Scientist: A lone cysteine sits on a helix in the site of our target, an adenylate/guanylate cyclase domain-containing protein from an unclassified Mycobacterium.

The target is: LARFDGPARAIRCAMAIRDVLRSLGLEVRAGVHTGEVELRDDDISGIAVHIAARVAAAAEPGEVLVSRIVVDLVAGSGLSFSARGEHALKGVAGEWGLFAIDG

The starting minibinder is: DEELEAVIFQEDDGLWVAIAIRVSEVSPEARAIVLRILVKLALKHSGEKSEERREKIRRRQERMAERFLEEDQ

Backbone model:
């Protein structure tokens, strides 16, 4: 059942952004996370946005990092990951297992 | 050395996925180009085929990306 292919599309989007910007001489650090967001007319906010931003800040140049929940949601998608250990994210409780996209 | 920070959203059947992007060494002149690339790729990967809904997604992404730039002092 492929009910949620949005996480895989988001990862492939981040990779495409990285690749296109690299061809222009720009380095990208990306973070991907899924969770609750708050929708308003022209604004999206919520804890998931903060977490994604902190994950991106933890990435090395050229790296796309994802949270554990994203890894689980894209199981079977053909994407490969390398563990990057546990991170304490600024302003977010707990330790977070982060993973880098291979490729 | 100005870092550009933006957040892109993908939605599928009620599930929201946030993509935070940090781009190093973006000149003021290149910022608009980078933002246009981000919006184009976000739309390409959205999975949405309806022209009306694609335009709504485009406008939302443009506002969100610009908002993050304004907050990045």

Colleague: Every structure and binding effect here is a computed, presumably reasonable guess, and none is measured. Each variant is built on the best design so far, the baseline, and compared with it. Replacements are always in the binder.

Scientist: Take E11K, E25D and R60I. E11 makes a backbone hydrogen bond with target R9, E25 grazes target L26, and R60 rests on target I44. Better, worse or tie?

Colleague: A predicted tie, so the baseline stays. K11 loses the bond, D25 still grazes L26, and I60 touches target D42 as well as I44. Small losses and gains may cancel.

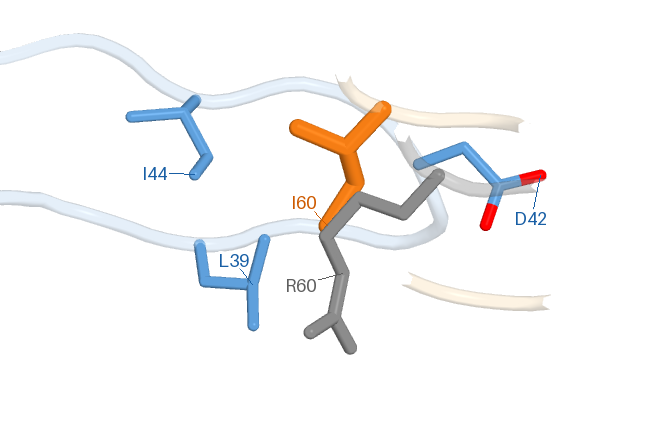
R60I is shown near target L39, D42 and I44, with the old side chain gray, the new one orange and target residues blue. Only one of the repeated predictions is pictured each time, with dashes for its possible hydrogen bonds; a bond that most other predictions lack is treated as absent in the text.

Scientist: Do D12Y, V34T and R67M tend to improve or spoil binding? D12 hydrogen-bonds to the target backbone at D5 and G6, V34 touches target L21, and R67 forms a salt bridge with target D43.

Colleague: They seem to do neither in the model, and are dropped. Y12 lies against target G6 and R9, T34 keeps L21, and M67 loses contact. The lost polar links appear dispensable here, or the tyrosine compensates.

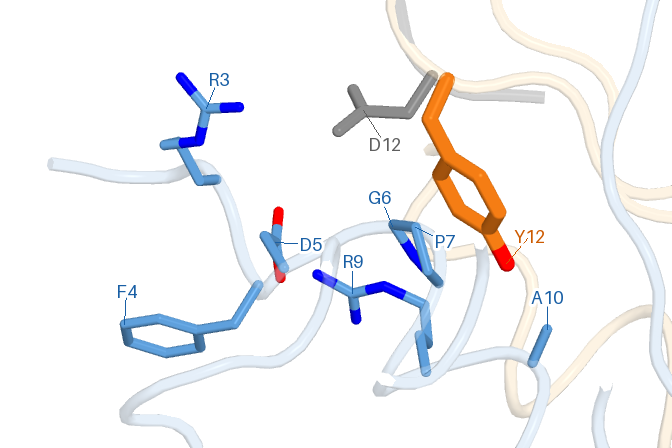
D12Y is shown with target D5, G6 and R9.

Scientist: Would W16K, A18L and I21M, all on the second strand, change binding? W16 touches target V37, L39 and I44, A18 pairs backbones with target H33, and I21 meets target I17, V28 and A30.

Colleague: Yes, predicted binding is stronger, and this becomes the baseline. L18 keeps the pairing and reaches target V37, A48 and V49. K16 retains V37 and its backbone bond to target T34, while M21 retains I17 and V28. Filling hydrophobic space beside position 18 plausibly helps, though no replacement is isolated.

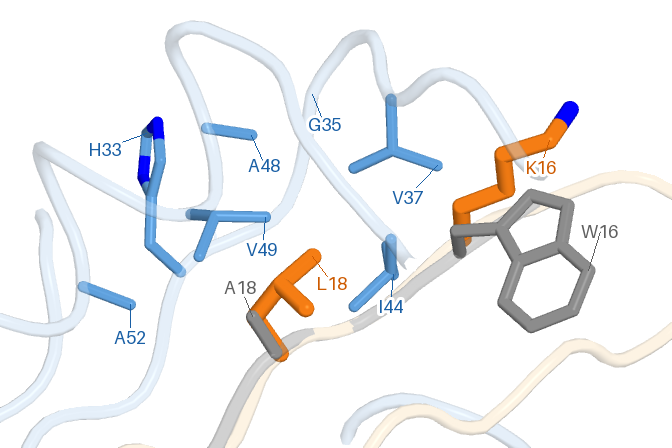
A18L and W16K are shown with target H33, V37, A48 and V49.

Scientist: How would you tag L18W, L38A and H45Y? L18 has those new contacts, L38 touches target I17, and H45 lies on target R12 and the cysteine, C13.

Colleague: Better, by prediction, and all three carry into the baseline. W18 keeps target H33, A48 and V49 but leaves V37, and A38 only brushes I17. Y45 adds target A16, and binder Q10 gains a hydrogen bond to target R9. The larger rings may cover these nonpolar patches more fully, but the credit belongs to the set.

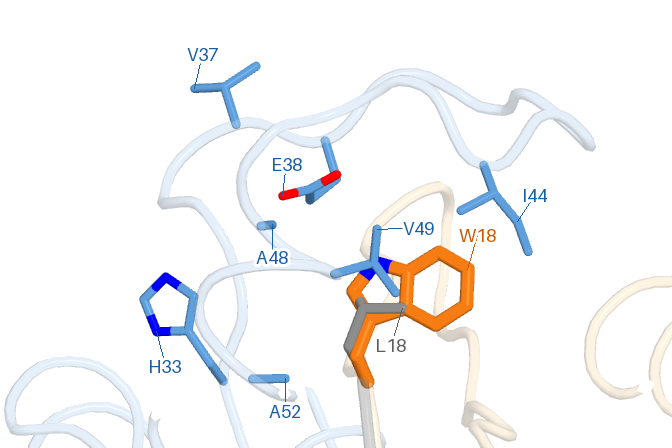
L18W is shown with target H33, A48 and V49.

Scientist: Do K16G, M21V and R60I help or spoil things? K16 now also bonds to the backbone of target D41, M21 touches target I17 and V28, and R60 grazes target D42.

Colleague: They spoil predicted binding badly. G16 trades that bond for backbone pairing with target G35, V21 keeps both partners, and I60 meets target D42 and I44. Binder Q10 loses target R9. Glycine's flexibility may loosen the strand.

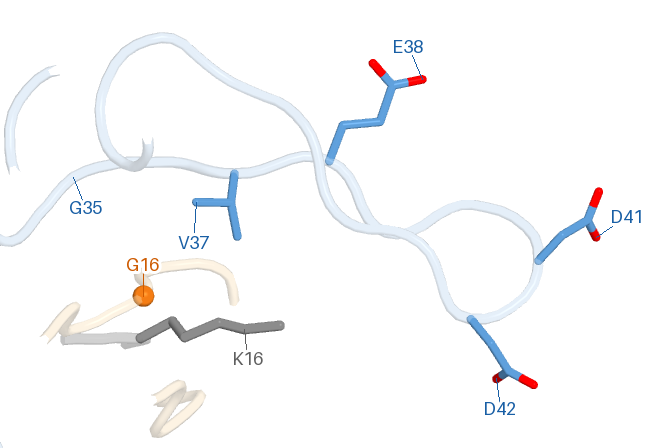
K16G is shown with target G35, V37 and D41.

Scientist: Would F9Y, S24P and M64Q bind any differently? F9 and S24 have no steady partner in the baseline, while M64 rests on target D42 and I44.

Colleague: Yes, far more weakly in the model. Y9 and Q64 hold nothing, P24 grazes target E27, and binder F68 loses target I44. Glutamine may be too polar there, and proline may distort the strand's end.

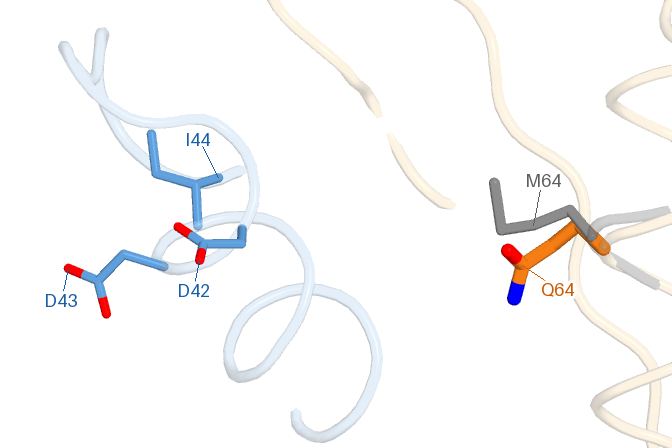
M64Q is shown with target D42, D43 and I44.

Scientist: Tag R22S, K56R and R67K. R22 lies along target R29, A56 and A57, K56 has no steady partner, and R67 bonds to target D42 and D43.

Colleague: Far worse, as computed. S22 keeps only backbone pairing with R29, neither R56 nor K67 engages, and binder E3 loses its salt bridge to R29. The long arginine at 22 probably supplies useful packing despite the neighboring positive charge.

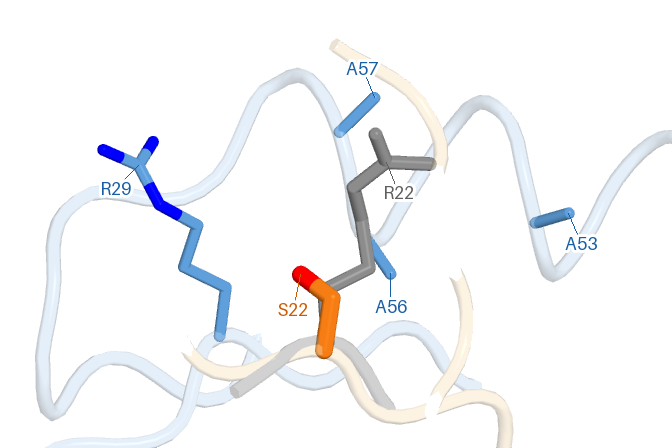
R22S is shown with target R29, A56 and A57.

Scientist: Are K16W, W18V and M64Q likely to improve binding or spoil it? K16 bonds to target T34 and D41, W18 covers target A48 and V49, and M64 touches target D42 and I44.

Colleague: They are expected to spoil it severely. Yet W16 regains its starting contacts, V18 adds target A52, and Q64 bonds to the I44 backbone. Binder Q10 and E11 lose their bonds to target R9. Valine may fill less space than tryptophan, even with more neighbors.

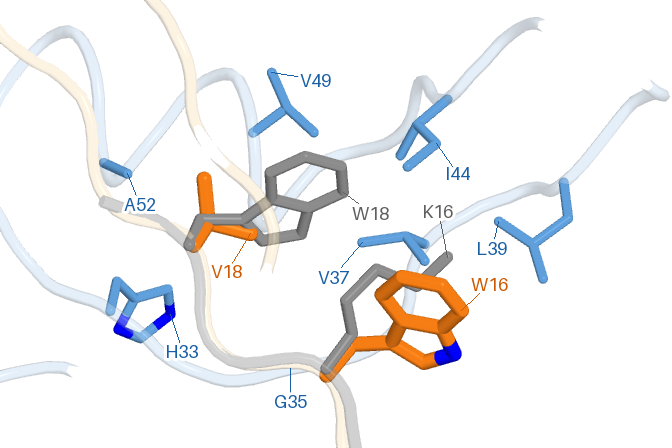
W18V and K16W are shown with target V37, L39, V49 and A52.

Scientist: Would E5D, V23N and R67M make a difference? E5 has no steady partner, V23 sits against target L26 and V28, and R67 bridges to target D43.

Colleague: Yes, modelled binding is much weaker. N23 only skims its neighbors, and D5 and M67 hold nothing. R67M appears in an earlier tie, so I suspect the polar asparagine on a hydrophobic patch, although the baseline differs.

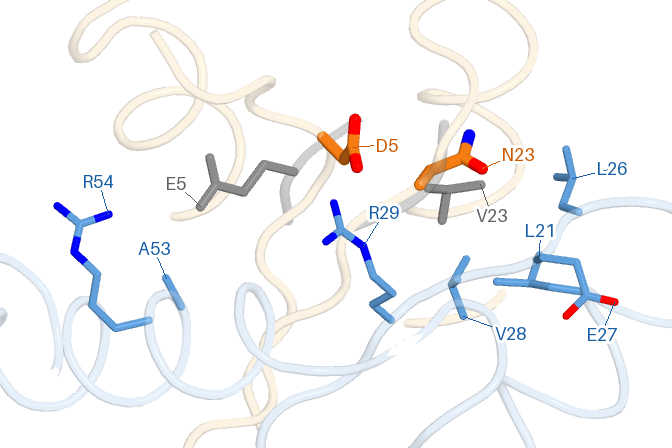
V23N and E5D are shown with target L26, V28 and R29.

Scientist: Better, worse or tie for L15M, Y45A and F68I? L15 touches target F4, Y45 covers target R12, C13 and A16, and F68 spans target I44, V49, H50 and A53.

Colleague: Much worse, by prediction. M15 shifts to target P7 and L73, A45 keeps only C13, and I68 just brushes V49. Removing both rings likely uncovers two separate patches.

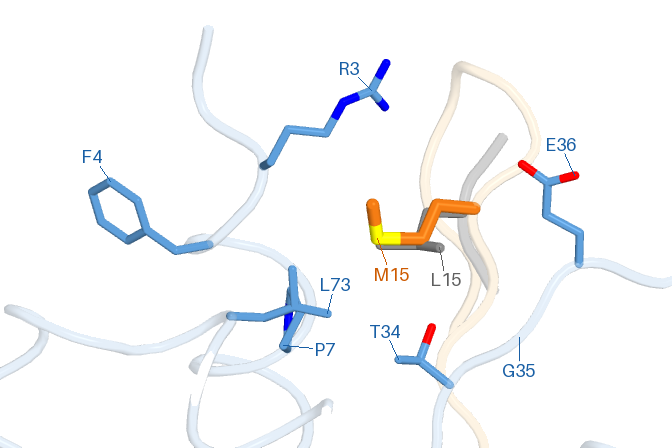
L15M is shown with target F4, P7 and L73.

Scientist: Do E3V, E11M and D12E tend to help or harm? E3 bridges to target R29, E11 bonds to target R9, and D12 engages target F4, D5 and G6.

Colleague: They greatly harm predicted binding. V3 and E12 lose contact, and M11 merely grazes G6. Valine cannot form the salt bridge, and glutamate may be too long for aspartate's hydrogen bonds.

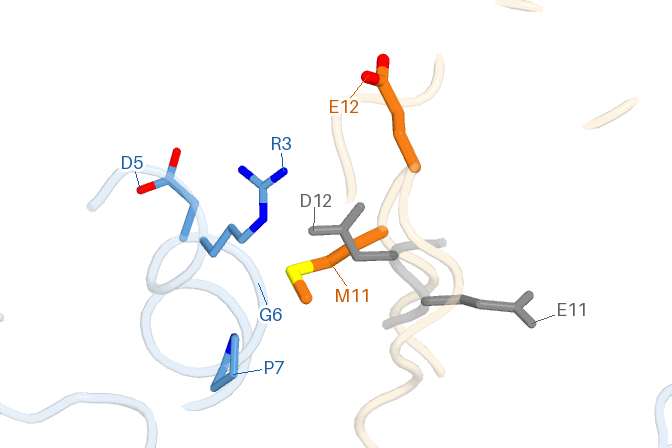
D12E and E11M are shown near target D5 and G6, with the old binder laid onto the new pose.

Scientist: Would E3W, D12L and V23L alter binding? E3 and D12 have those same partners, and V23 touches target L26 and V28.

Colleague: Yes, it is computed to be far weaker. W3 lies on target R29 without a salt bridge, L12 touches only target G6, and L23 keeps only V28. Nonpolar contact may be a poor substitute for these polar links on this baseline.

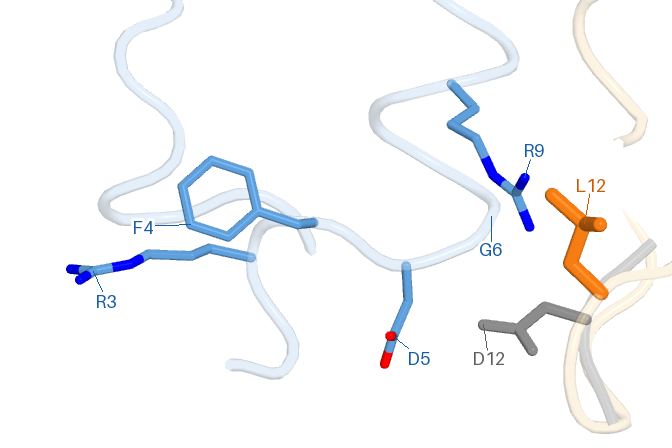
D12L is shown with target F4, D5 and G6.

Scientist: Which tag fits D12V, K16E and A42P? D12 bonds to target D5 and G6, K16 to target T34 and D41, and A42 grazes target C13.

Colleague: Far worse, in the prediction. V12 only touches G6, E16 exchanges D41 for target G35, and P42 meets target R9. Glutamate may be repelled by the target's acidic loop, and proline may disrupt the binder's first helix.

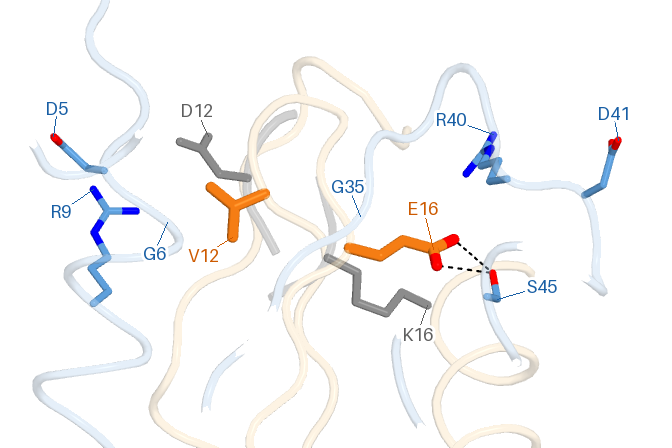
K16E and D12V are shown with target D5, G6, G35 and D41.

Scientist: Should K16L, R22V and E71D improve or spoil binding? K16 reaches target D41, R22 covers target R29, A56 and A57, and E71 brushes target I44.

Colleague: The model has them spoiling it badly. L16 swaps D41 for target V37 and L39, V22 loses A57, and D71 touches nothing steadily. Binder Q10 and E11 again lose their bonds to target R9, so the fit may shift more widely.

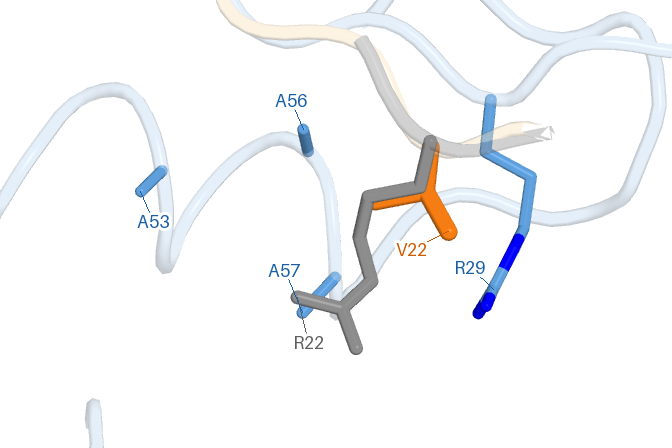
R22V is shown with target R29, A56 and A57.

Scientist: Would binding differ with E11R, Y45M and E71D? E11 and Y45 bond to target R9, Y45 also covers the C13 patch, and E71 brushes target I44.

Colleague: Yes, it is predicted to be far weaker. The binder cannot be placed reliably, so contacts offer no explanation.

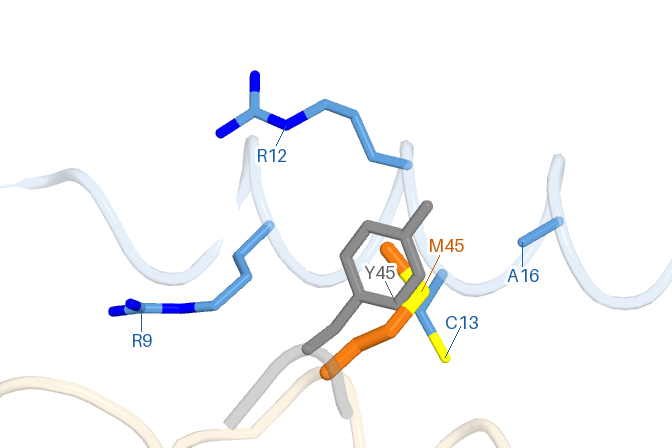
Y45M is shown with target R9, R12, C13 and A16.

Scientist: And your tag for W18G, A38G and A42G? W18 covers target A48 and V49, while A38 and A42 graze target I17 and C13, respectively.

Colleague: Far worse as modelled, with no trustworthy arrangement of the complex. Three glycines could destabilize both strand and helix, besides removing a large ring.

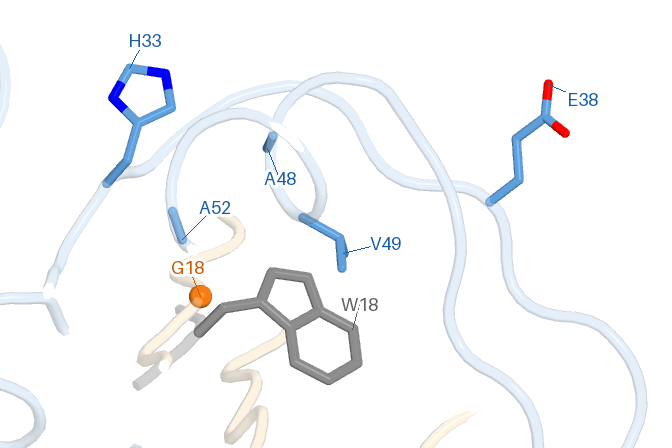
W18G is shown with target H33, A48 and V49.

Scientist: Do D13L, M64L and R67Y tend to improve or spoil it? D13 touches target F4, M64 target D42 and I44, and R67 target D42 and D43.

Colleague: They tend to spoil predicted binding, though less drastically. L13 keeps F4, but L64 and Y67 disengage, which probably loosens the hold on the acidic loop.

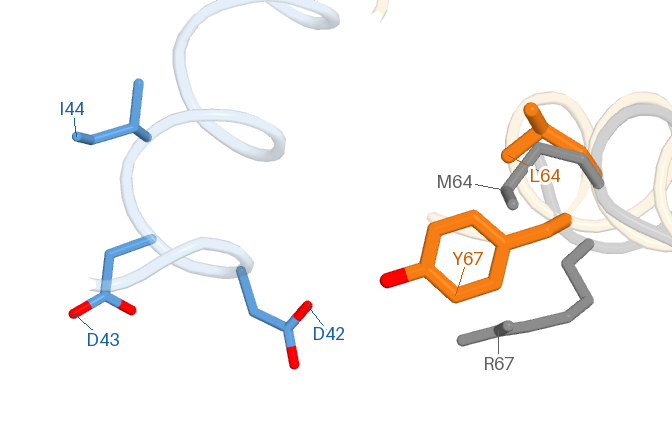
M64L and R67Y are shown with target D42, D43 and I44.

Scientist: Which design comes out best overall?

Colleague: The baseline carrying W16K, A18W, I21M, L38A and H45Y relative to the start. It is predicted to bind far better than the start, with a confidently modelled interface.

Its sequence is: DEELEAVIFQEDDGLKVWIAMRVSEVSPEARAIVLRIAVKLALKYSGEKSEERREKIRRRQERMAERFLEEDQ

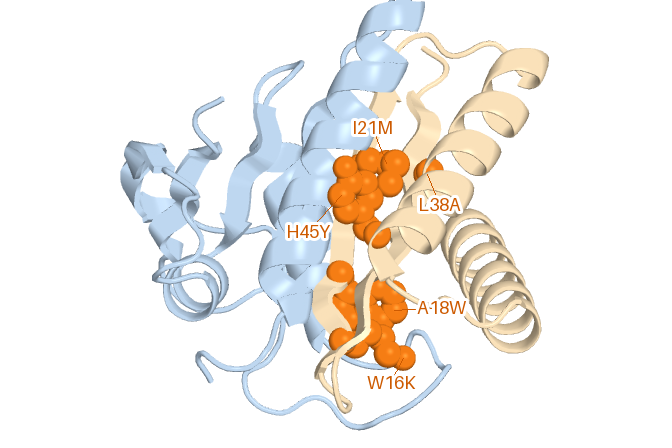
The whole final complex shows the target in pale blue and the binder in pale orange, with side chains that differ from the start as orange spheres.

Scientist: So what does this target want from a binder?

Colleague: The predictions favor a strand whose positions 18, 20 and 22 pair backbones with target H33, G31 and R29. Along it, they favor lysine at 16, a large hydrophobic residue at 18, nonpolar side chains at 19, 21 and 23, and arginine's reach at 22. Around it, they favor aromatic rings at 45, over target C13, and at 68, over target V49, with binder M64 and R67 against the acidic loop. Binder E3, Q10 and D12 supply polar links at the edges.

Variants fare poorly in the predictions when they put glycine or proline into the pairing strand or first helix, shrink those rings, or make 23 or 64 polar. Because the replacements come in groups, each single-position preference remains an inference.